An arginine in a helix, flanked by a glutamate and with a lysine in a nearby loop, is the landmark of this site on a YCII-related domain-containing protein from Parvularcula. The binder is a nanobody, mutated one variant after another, with each compared against the best design so far, the reference. All structures and outcomes here are computed, with predicted interfaces compared in place of measurements.

Target: MPNFLLIGRDHKGKPERRAGAREAHLALAERLYAEGTLLHAGALLDEEGGMAGSVVLYRAESRETLDALLKDEPYIKANVWAEVEITEYRAAPFLTD

Starting nanobody: QVQLQESGGGLVQAGGSLRLSCAASAAVSDFIIYGWYRQAPGKERAAAAAAFIDGSIYAADSVKGRFTISRDNAKNTVYLQMNSLKPEDTAVYYCAAELISEPDTEYWGQGTQVTVSS

The predicted pose of the binder on its target:
């Protein structure tokens, strides 16, 4: 089953968007993790150690399936990310998939 | 194009309350995010409270429990109820919003002065 790497980079100067949407984002991420759909997630930090982006690793049957999941993504709904890159990803063999 | 007009600012004693209003020329139900931003003298403008289309609420730590954001869709108006006001809340308060149909385009009001005397 394919893996997809999402890299999101926040709008500069708008920390309230991530802060306000974060509880819902973590709730969805936790459900997707329990289902085996989200494999890893983390924040990208700026020079001050503040959250300024996201990295999320998904497992989905196709890009179409992932795009459907992302319609419910709170960080997309709240326009937290100024830039989103999604690239198919292959983990090193020793990392279990 | 959206117009936002703030009202309700003024001078208030510490411990008092004010309610700010922001009249919008577009339906408030169409906002991805709307809220109140403030700029104190010598400070950068920052969010005080904001609300999101999914119902989530942001409040800065300095105003949590004291400020409440709300809306009236029928009147196309956003409110900020400010209670237990402190001299540190003195700032120009701006209403701002982003429409779901125009991502990355922010609309801003002219601002209203709130002054809290000790």
């Amino acid at each position: 089953m394919p893996n997809f790497l999402l890299i999101g980079r926040d709008h500069k100067g708008k920390p309230e968007r991530r802060a306000g949407a974060r509880e819902a984002h973590l709730a969805l991420a936790e459900r997707l993790y329990a289902e085996g759909t989200l494999l890893h997630a983390g924040a990208l930090l700026d020079e001050e150690g503040g959250m300024a982006g996201s990295v999320v690793l998904y497992r989905a049957e196709s890009r179409e399936t992932l795009d459907a999941l992302l319609k419910d993504e709170p960080y997309i709904k709240a326009n937290v990310w100024a830039e989103v890159e999604i690239t198919e990803y292959r983990a090193a063999p020793f990392l279990t998939d | 194009q959206v117009q936002l007009q703030e009202s309700g600012g003024g001078l208030v004693q510490a411990g008092g309350s004010l309610r700010l209003s922001c009249a919008a020329s577009a339906a408030v139900s169409d906002f991805i995010i709307y809220g109140w931003y403030r700029q104190a003298p010598g400070k950068e403008r920052a969010a005080a409270a904001a609300a999101f289309i999914d119902g989530s609420i942001y409040a800065a730590d300095s105003v949590k429990g004291r400020f409440t954001i709300s809306r009236d869709n029928a009147k196309n108006t956003v409110y900020l109820q400010m209670n237990s006001l402190k001299p540190e809340d003195t700032a120009v308060y701006y209403c701002a919003a982003e429409l779901i149909s125009e991502p990355d385009t922010e609309y801003w009001g002219q601002g209203t002065q709130v002054t809290v005397s000790s």

Numbering runs sequentially along each chain, with no antibody scheme. At the start, the nanobody's CDR3 supplies three acids: Glu98 pairs with target Arg17, Glu106 pairs with Arg17 and Lys14, and Asp104 hydrogen bonds to His11 and Asn79. In CDR1, Ile32 and Ile33 rest on target Ala78 and Arg17 respectively. Phe52 and Tyr58 in CDR2 lie against the Arg17 helix, and framework residues Tyr37 and Ala47 meet target Glu16. All mutations are in the nanobody.

The first variant changes isoleucine 33 to serine, aspartate 54 to leucine and tyrosine 58 to serine, and it ranks far lower. No reliable complex emerges. Ile33 had covered target Arg17 and Tyr58 had covered Glu16 and Ala19, while Asp54 only grazed Ala24. Two small serines probably leave too little surface against the helix.

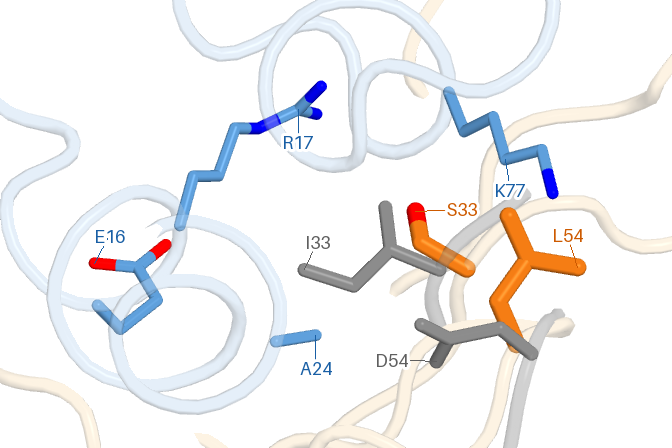
Aspartate 54 to leucine and isoleucine 33 to serine, laid onto the earlier pose near target Glu16, Arg17, Ala24 and Lys77, with old side chains gray, new ones orange and target residues blue. Each close-up shows one of several predicted models, with close polar atoms joined by dashes; the text counts only contacts that most of the models share.

Next come isoleucine 33 to threonine and glutamate 98 to glutamine. The predicted loss is large, and the pose is uncertain. Both mutations alter partners of target Arg17: threonine offers less hydrocarbon to pack against it, and glutamine lacks the charge for a salt bridge, though it could still hydrogen bond to Asn79. Either could be responsible.

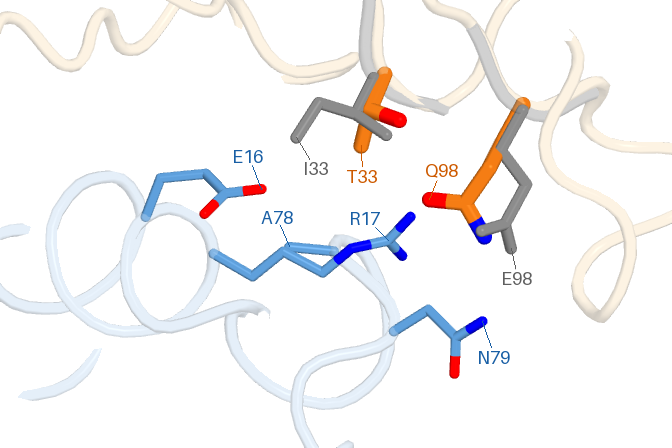
Glutamate 98 to glutamine and isoleucine 33 to threonine, overlaid on the earlier pose beside target Arg17 and Asn79.

With phenylalanine 52 to leucine and tyrosine 58 to phenylalanine, predicted binding is stronger. Leu52 keeps the old contacts with target Gly20 and Ala78, and trades Arg17 for Ala21. Phe58 covers Glu16 and Ala19 just as tyrosine did. A compact side chain may sit more easily among these small residues, though the gain belongs to the pair. This becomes the reference.

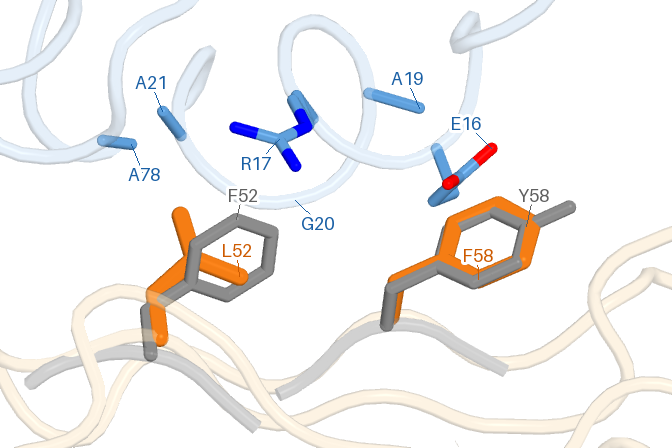
Phenylalanine 52 to leucine and tyrosine 58 to phenylalanine, with target Glu16, Ala19, Gly20, Ala21 and Ala78.

Changing phenylalanine 58 to tyrosine and proline 103 to arginine leaves the ranking about level. Either ring makes the same contacts. Pro103 in CDR3 hardly reached target Asn79, whereas the long arginine lies against it and hydrogen bonds to both it and the Ile76 backbone. The extra bonds bring no net predicted gain, so the reference stays.

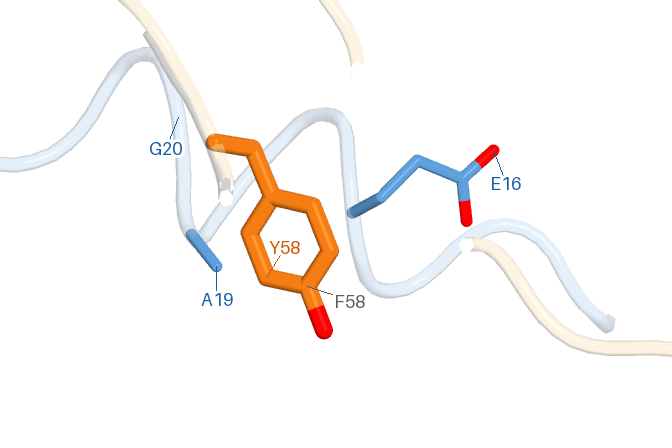
Phenylalanine 58 to tyrosine beside target Glu16, Ala19 and Gly20.

Phenylalanine 58 to glutamate, together with aspartate 104 to tyrosine, makes the modelled interaction much weaker. There is no dependable pose to inspect. An acid replacing the ring would plausibly repel target Glu16, and a bulky tyrosine is unlikely to reproduce the hydrogen bonds from Asp104 to His11 and Asn79.

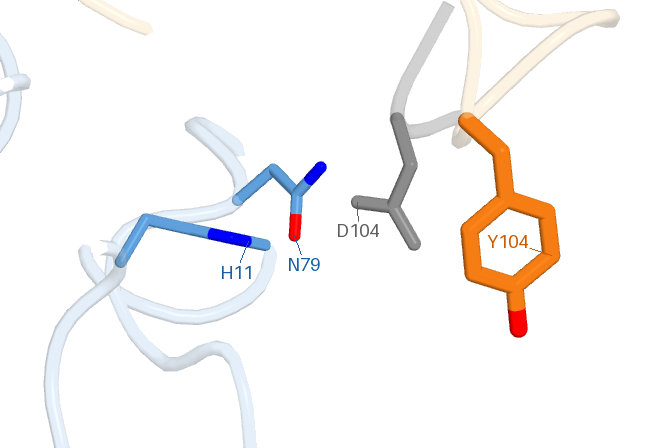
Aspartate 104 to tyrosine, placed on the earlier pose next to target His11 and Asn79.

A variant with leucine 52 to glutamate and proline 103 to phenylalanine ranks far lower. Its placement on the target is unresolved. Glutamate's long, charged side chain may fit poorly where leucine met target Gly20, Ala21 and Ala78. Losing the proline, which only brushed Asn79, was tolerated with arginine, but phenylalanine may behave differently.

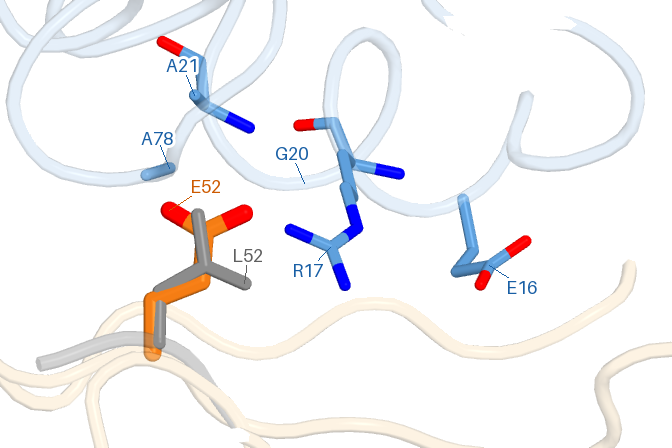
Leucine 52 to glutamate, superimposed on the earlier pose among target Gly20, Ala21 and Ala78.

Combining isoleucine 33 to phenylalanine, phenylalanine 58 to tyrosine and proline 103 to arginine gives a predicted loss. The latter two were neutral together, which points to Phe33. It adds target Glu16 to its Arg17 contact, but neighbouring Ile32 comes off Ala78, and Arg103 reaches Ile76 without bonding to Asn79. Tyr58 packs as before. The larger ring at 33 seems to nudge the interface out of place.

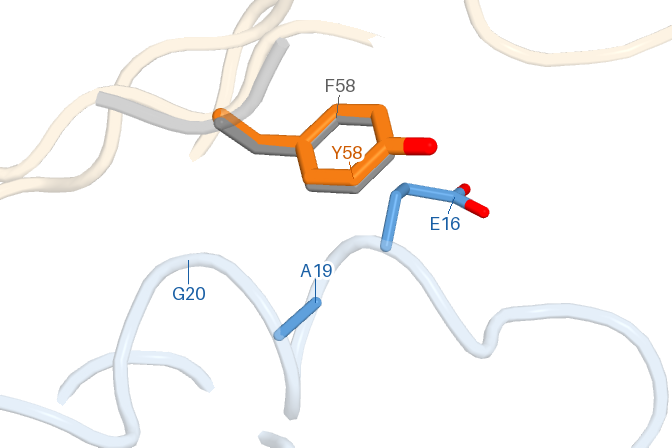
Phenylalanine 58 to tyrosine, shown with target Glu16, Ala19 and Gly20.

After phenylalanine 58 to tryptophan and aspartate 104 to serine, predicted binding is far weaker. The model finds no convincing arrangement. Tryptophan may be too large for the spot over target Glu16 and Ala19, while serine, shorter and uncharged, may miss His11 and Asn79.

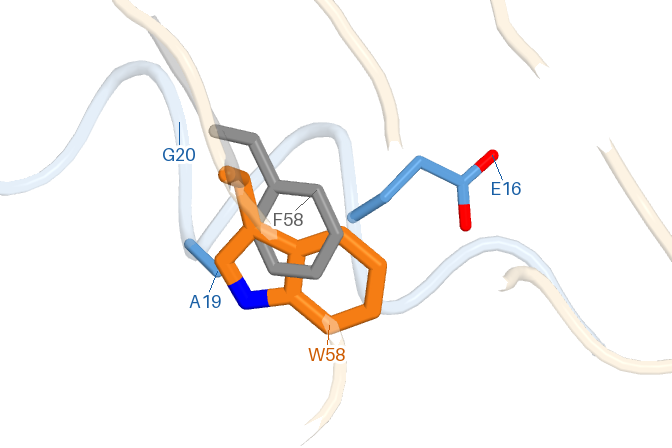
Phenylalanine 58 to tryptophan near target Glu16, Ala19 and Gly20.

Aspartate 54 to tryptophan and glutamate 98 to tryptophan produce a large predicted loss. No trustworthy pose remains. Asp54 had only a glancing contact with target Ala24, but Glu98 held both Arg17 and Asn79. Removing that salt bridge is a likely cause, although either big ring could also crowd the interface.

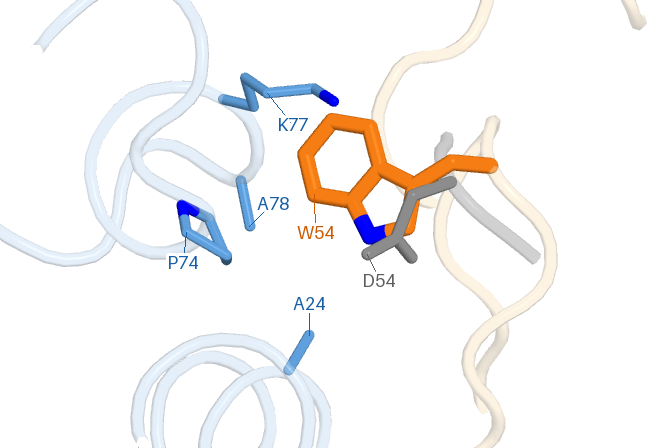
Aspartate 54 to tryptophan, set on the earlier pose by target Ala24, Pro74, Lys77 and Ala78.

The next variant carries isoleucine 33 to phenylalanine, aspartate 54 to asparagine and proline 103 to arginine, and it ranks far lower. Again Phe33 spans target Glu16 and Arg17, Ile32 leaves Ala78, and Arg103 bonds to the Ile76 backbone and rests on Asn79. Asn54 skims Ala24, as aspartate did. These contacts do not explain why the drop exceeds that of the earlier Phe33 variant.

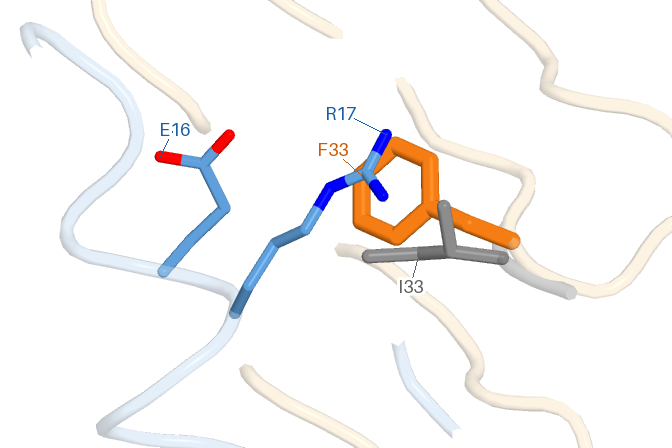
Isoleucine 33 to phenylalanine against target Glu16 and Arg17.

Leucine 52 to aspartate, serine 56 to glycine and proline 103 to arginine together make the modelled interaction stronger. Asp52 keeps only target Ala78 from leucine's contacts, and position 56 in CDR2 still just brushes Gly20. Arg103 packs against Asn79 and hydrogen bonds to it and to the Ile76 backbone. Elsewhere, Ile32 loses its hold on Ala78, but the unchanged Asp54 now lies against target Lys77 and forms a salt bridge.

A shorter residue at 52 and a flexible glycine may let CDR2 settle toward Lys77, though no single mutation can claim the gain. All three carry forward in the new reference.

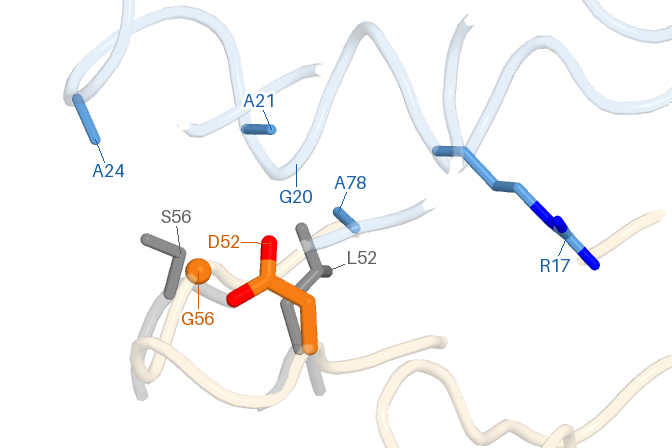
Leucine 52 to aspartate and serine 56 to glycine, with target Gly20, Ala21, Ala24 and Ala78.

With isoleucine 33 to valine, isoleucine 57 to leucine and glutamate 106 to arginine, the predicted loss is large. The complex is no longer well defined. Charge reversal is the obvious suspect, since it puts a positive side chain where Glu106 paired with target Lys14 and Arg17. Valine also trims the packing surface for Arg17, while Ile57 in CDR2 had scarcely met Gly20.

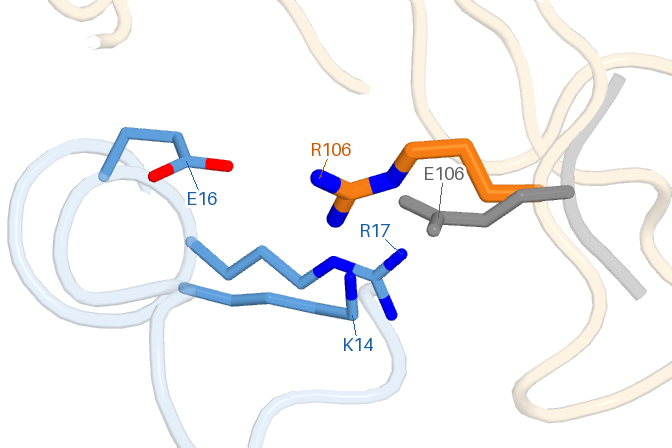
Glutamate 106 to arginine, laid over the earlier pose near target Lys14, Glu16 and Arg17.

Changing aspartate 52 to threonine and phenylalanine 58 to glycine weakens predicted binding. Thr52 actually makes more contacts, adding packing against target Gly20 and Ala21 and a hydrogen bond to the Gly20 backbone. But glycine has no side chain to cover Glu16 and Ala19, and Asp54 stops packing against Lys77. Those losses appear to outweigh what threonine adds.

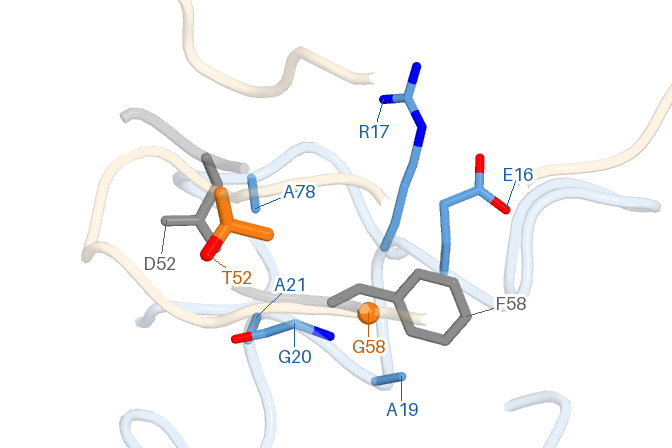
Aspartate 52 to threonine and phenylalanine 58 to glycine, alongside target Glu16, Ala19, Gly20, Ala21 and Ala78.

Isoleucine 32 to valine and aspartate 104 to glutamate rank far lower. Position 32 is only loosely in touch with target Lys77, Ala78 and Asn79 either way. The clearer difference is at 104, where aspartate hydrogen bonded to Asn79 and glutamate merely grazes it and His11. The charge is unchanged, which suggests that side chain length matters here.

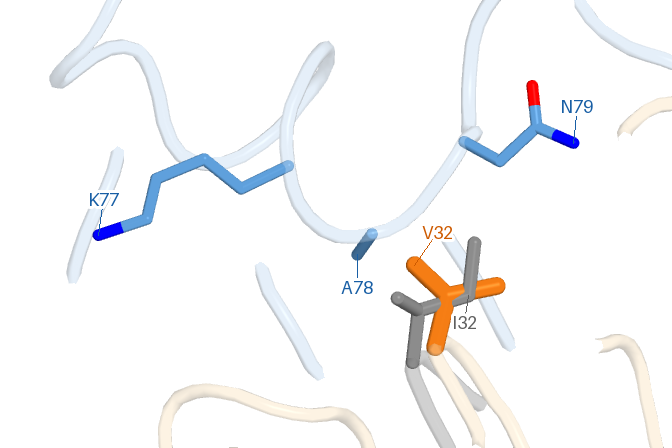
Isoleucine 32 to valine near target Lys77, Ala78 and Asn79.

When isoleucine 33 to methionine is paired with glycine 56 to serine, the modelled interaction gets much weaker. Without a credible pose, the cause is open. Flexible methionine may support target Arg17 less well than branched isoleucine. Serine was acceptable at 56 in earlier references, but the loop beside Gly20 may now depend on glycine.

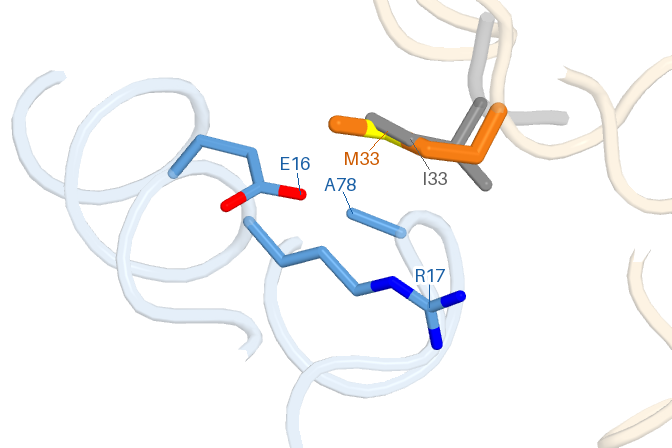
Isoleucine 33 to methionine beside target Glu16, Arg17 and Ala78.

In CDR3, arginine 103 to glutamine and aspartate 104 to threonine bring a large predicted loss. Gln103 keeps a backbone hydrogen bond with target Asn79 but loses the packing there and the bond to Ile76. Thr104 has no persistent contact, and Ile53 in CDR2 slips off target Lys77. Loosening the hold around Asn79 may unsettle the neighbouring contacts too.

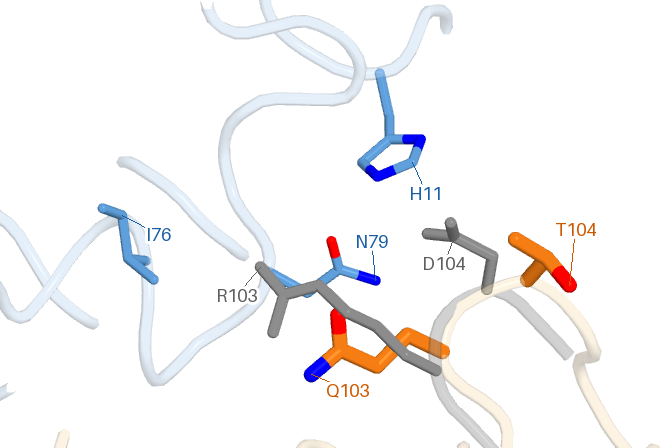
Arginine 103 to glutamine and aspartate 104 to threonine, with target His11, Ile76 and Asn79.

The combination of aspartate 54 to asparagine and phenylalanine 58 to tyrosine ranks higher. Asn54 gives up the salt bridge to target Lys77, instead resting on Pro74 and hydrogen bonding to its backbone. An amide can donate a bond to a backbone carbonyl, which a charged aspartate cannot. Tyr58 keeps the same contacts, so Asn54 is the likelier contributor, though it is not tested alone. It made no such bond in the earlier Phe33 variant, suggesting that context matters. Both mutations pass into the new reference.

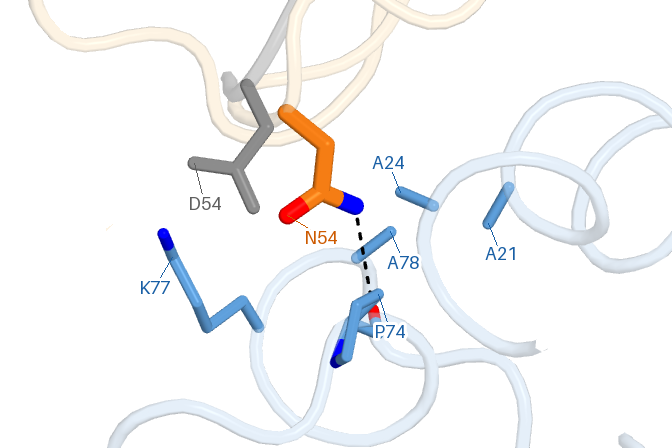
Aspartate 54 to asparagine among target Ala24, Pro74, Lys77 and Ala78.

Isoleucine 33 to methionine, asparagine 54 to aspartate and isoleucine 57 to threonine give weaker predicted binding. Met33 reaches target Ala78 as well as Arg17, and Thr57 remains marginal at Gly20. The nanobody's Ala50 also gains contact with target Glu16, and its Asp104 bonds to His11. Asp54, however, trades Pro74 back for the Lys77 salt bridge. The drop fits a preference for the backbone bond, although the other mutations may contribute.

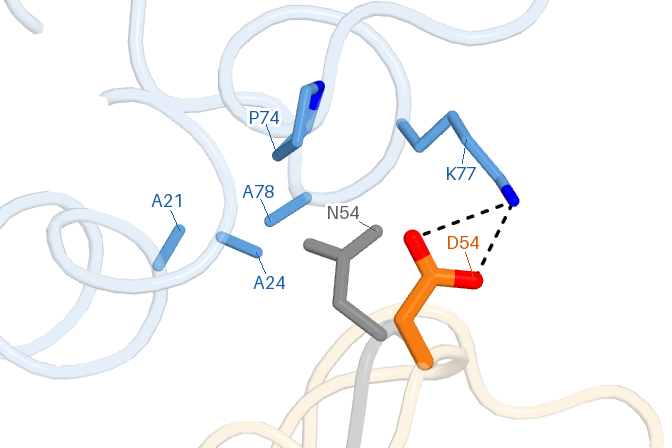
Asparagine 54 to aspartate, shown with target Ala24, Pro74, Lys77 and Ala78.

The best design overall is the reference that introduced Asn54 and restored Tyr58. It ranks far higher than the start and has a confidently predicted interface. Its net mutations are phenylalanine 52 to aspartate, aspartate 54 to asparagine, serine 56 to glycine and proline 103 to arginine.

Final nanobody: QVQLQESGGGLVQAGGSLRLSCAASAAVSDFIIYGWYRQAPGKERAAAAAADINGGIYAADSVKGRFTISRDNAKNTVYLQMNSLKPEDTAVYYCAAELISERDTEYWGQGTQVTVSS

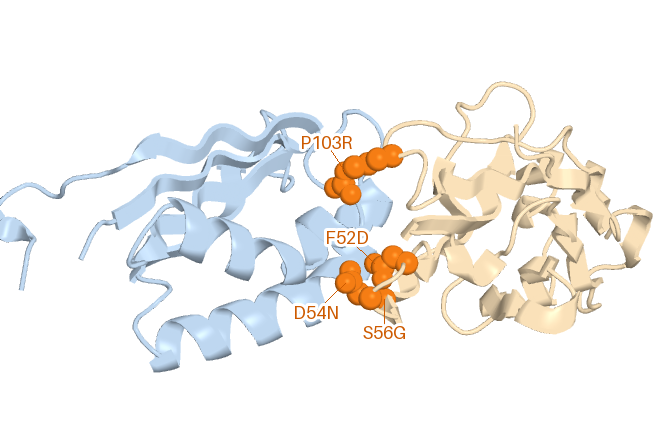
The whole final complex, with the target pale blue, the nanobody pale orange and side chains that differ from the start as orange spheres.

The predictions favor a binder that meets the target's Lys14 and Arg17 with acids, here Glu98 and Glu106, and supports Arg17 with isoleucine at 33. Target Glu16 and Ala19 suit phenylalanine or tyrosine at 58, with framework Tyr37 and Ala47 also against Glu16. Around target Asn79, the favored partners are Glu98, a short acid at 104 and Arg103, which also reaches the Ile76 backbone. CDR2 does best with Asp52 on target Ala78, Ile53 on Lys77, Asn54 bonding to the Pro74 backbone and glycine at 56.

The predictions argue against removing or reversing the CDR3 acids, lengthening Asp104, replacing Ile33, or putting a tiny, acidic or oversized residue at 58. Most of these lessons come from combined mutations, so they hold more firmly as a pattern than position by position. Extra contacts alone are a poor guide, since several variants add them without ranking higher.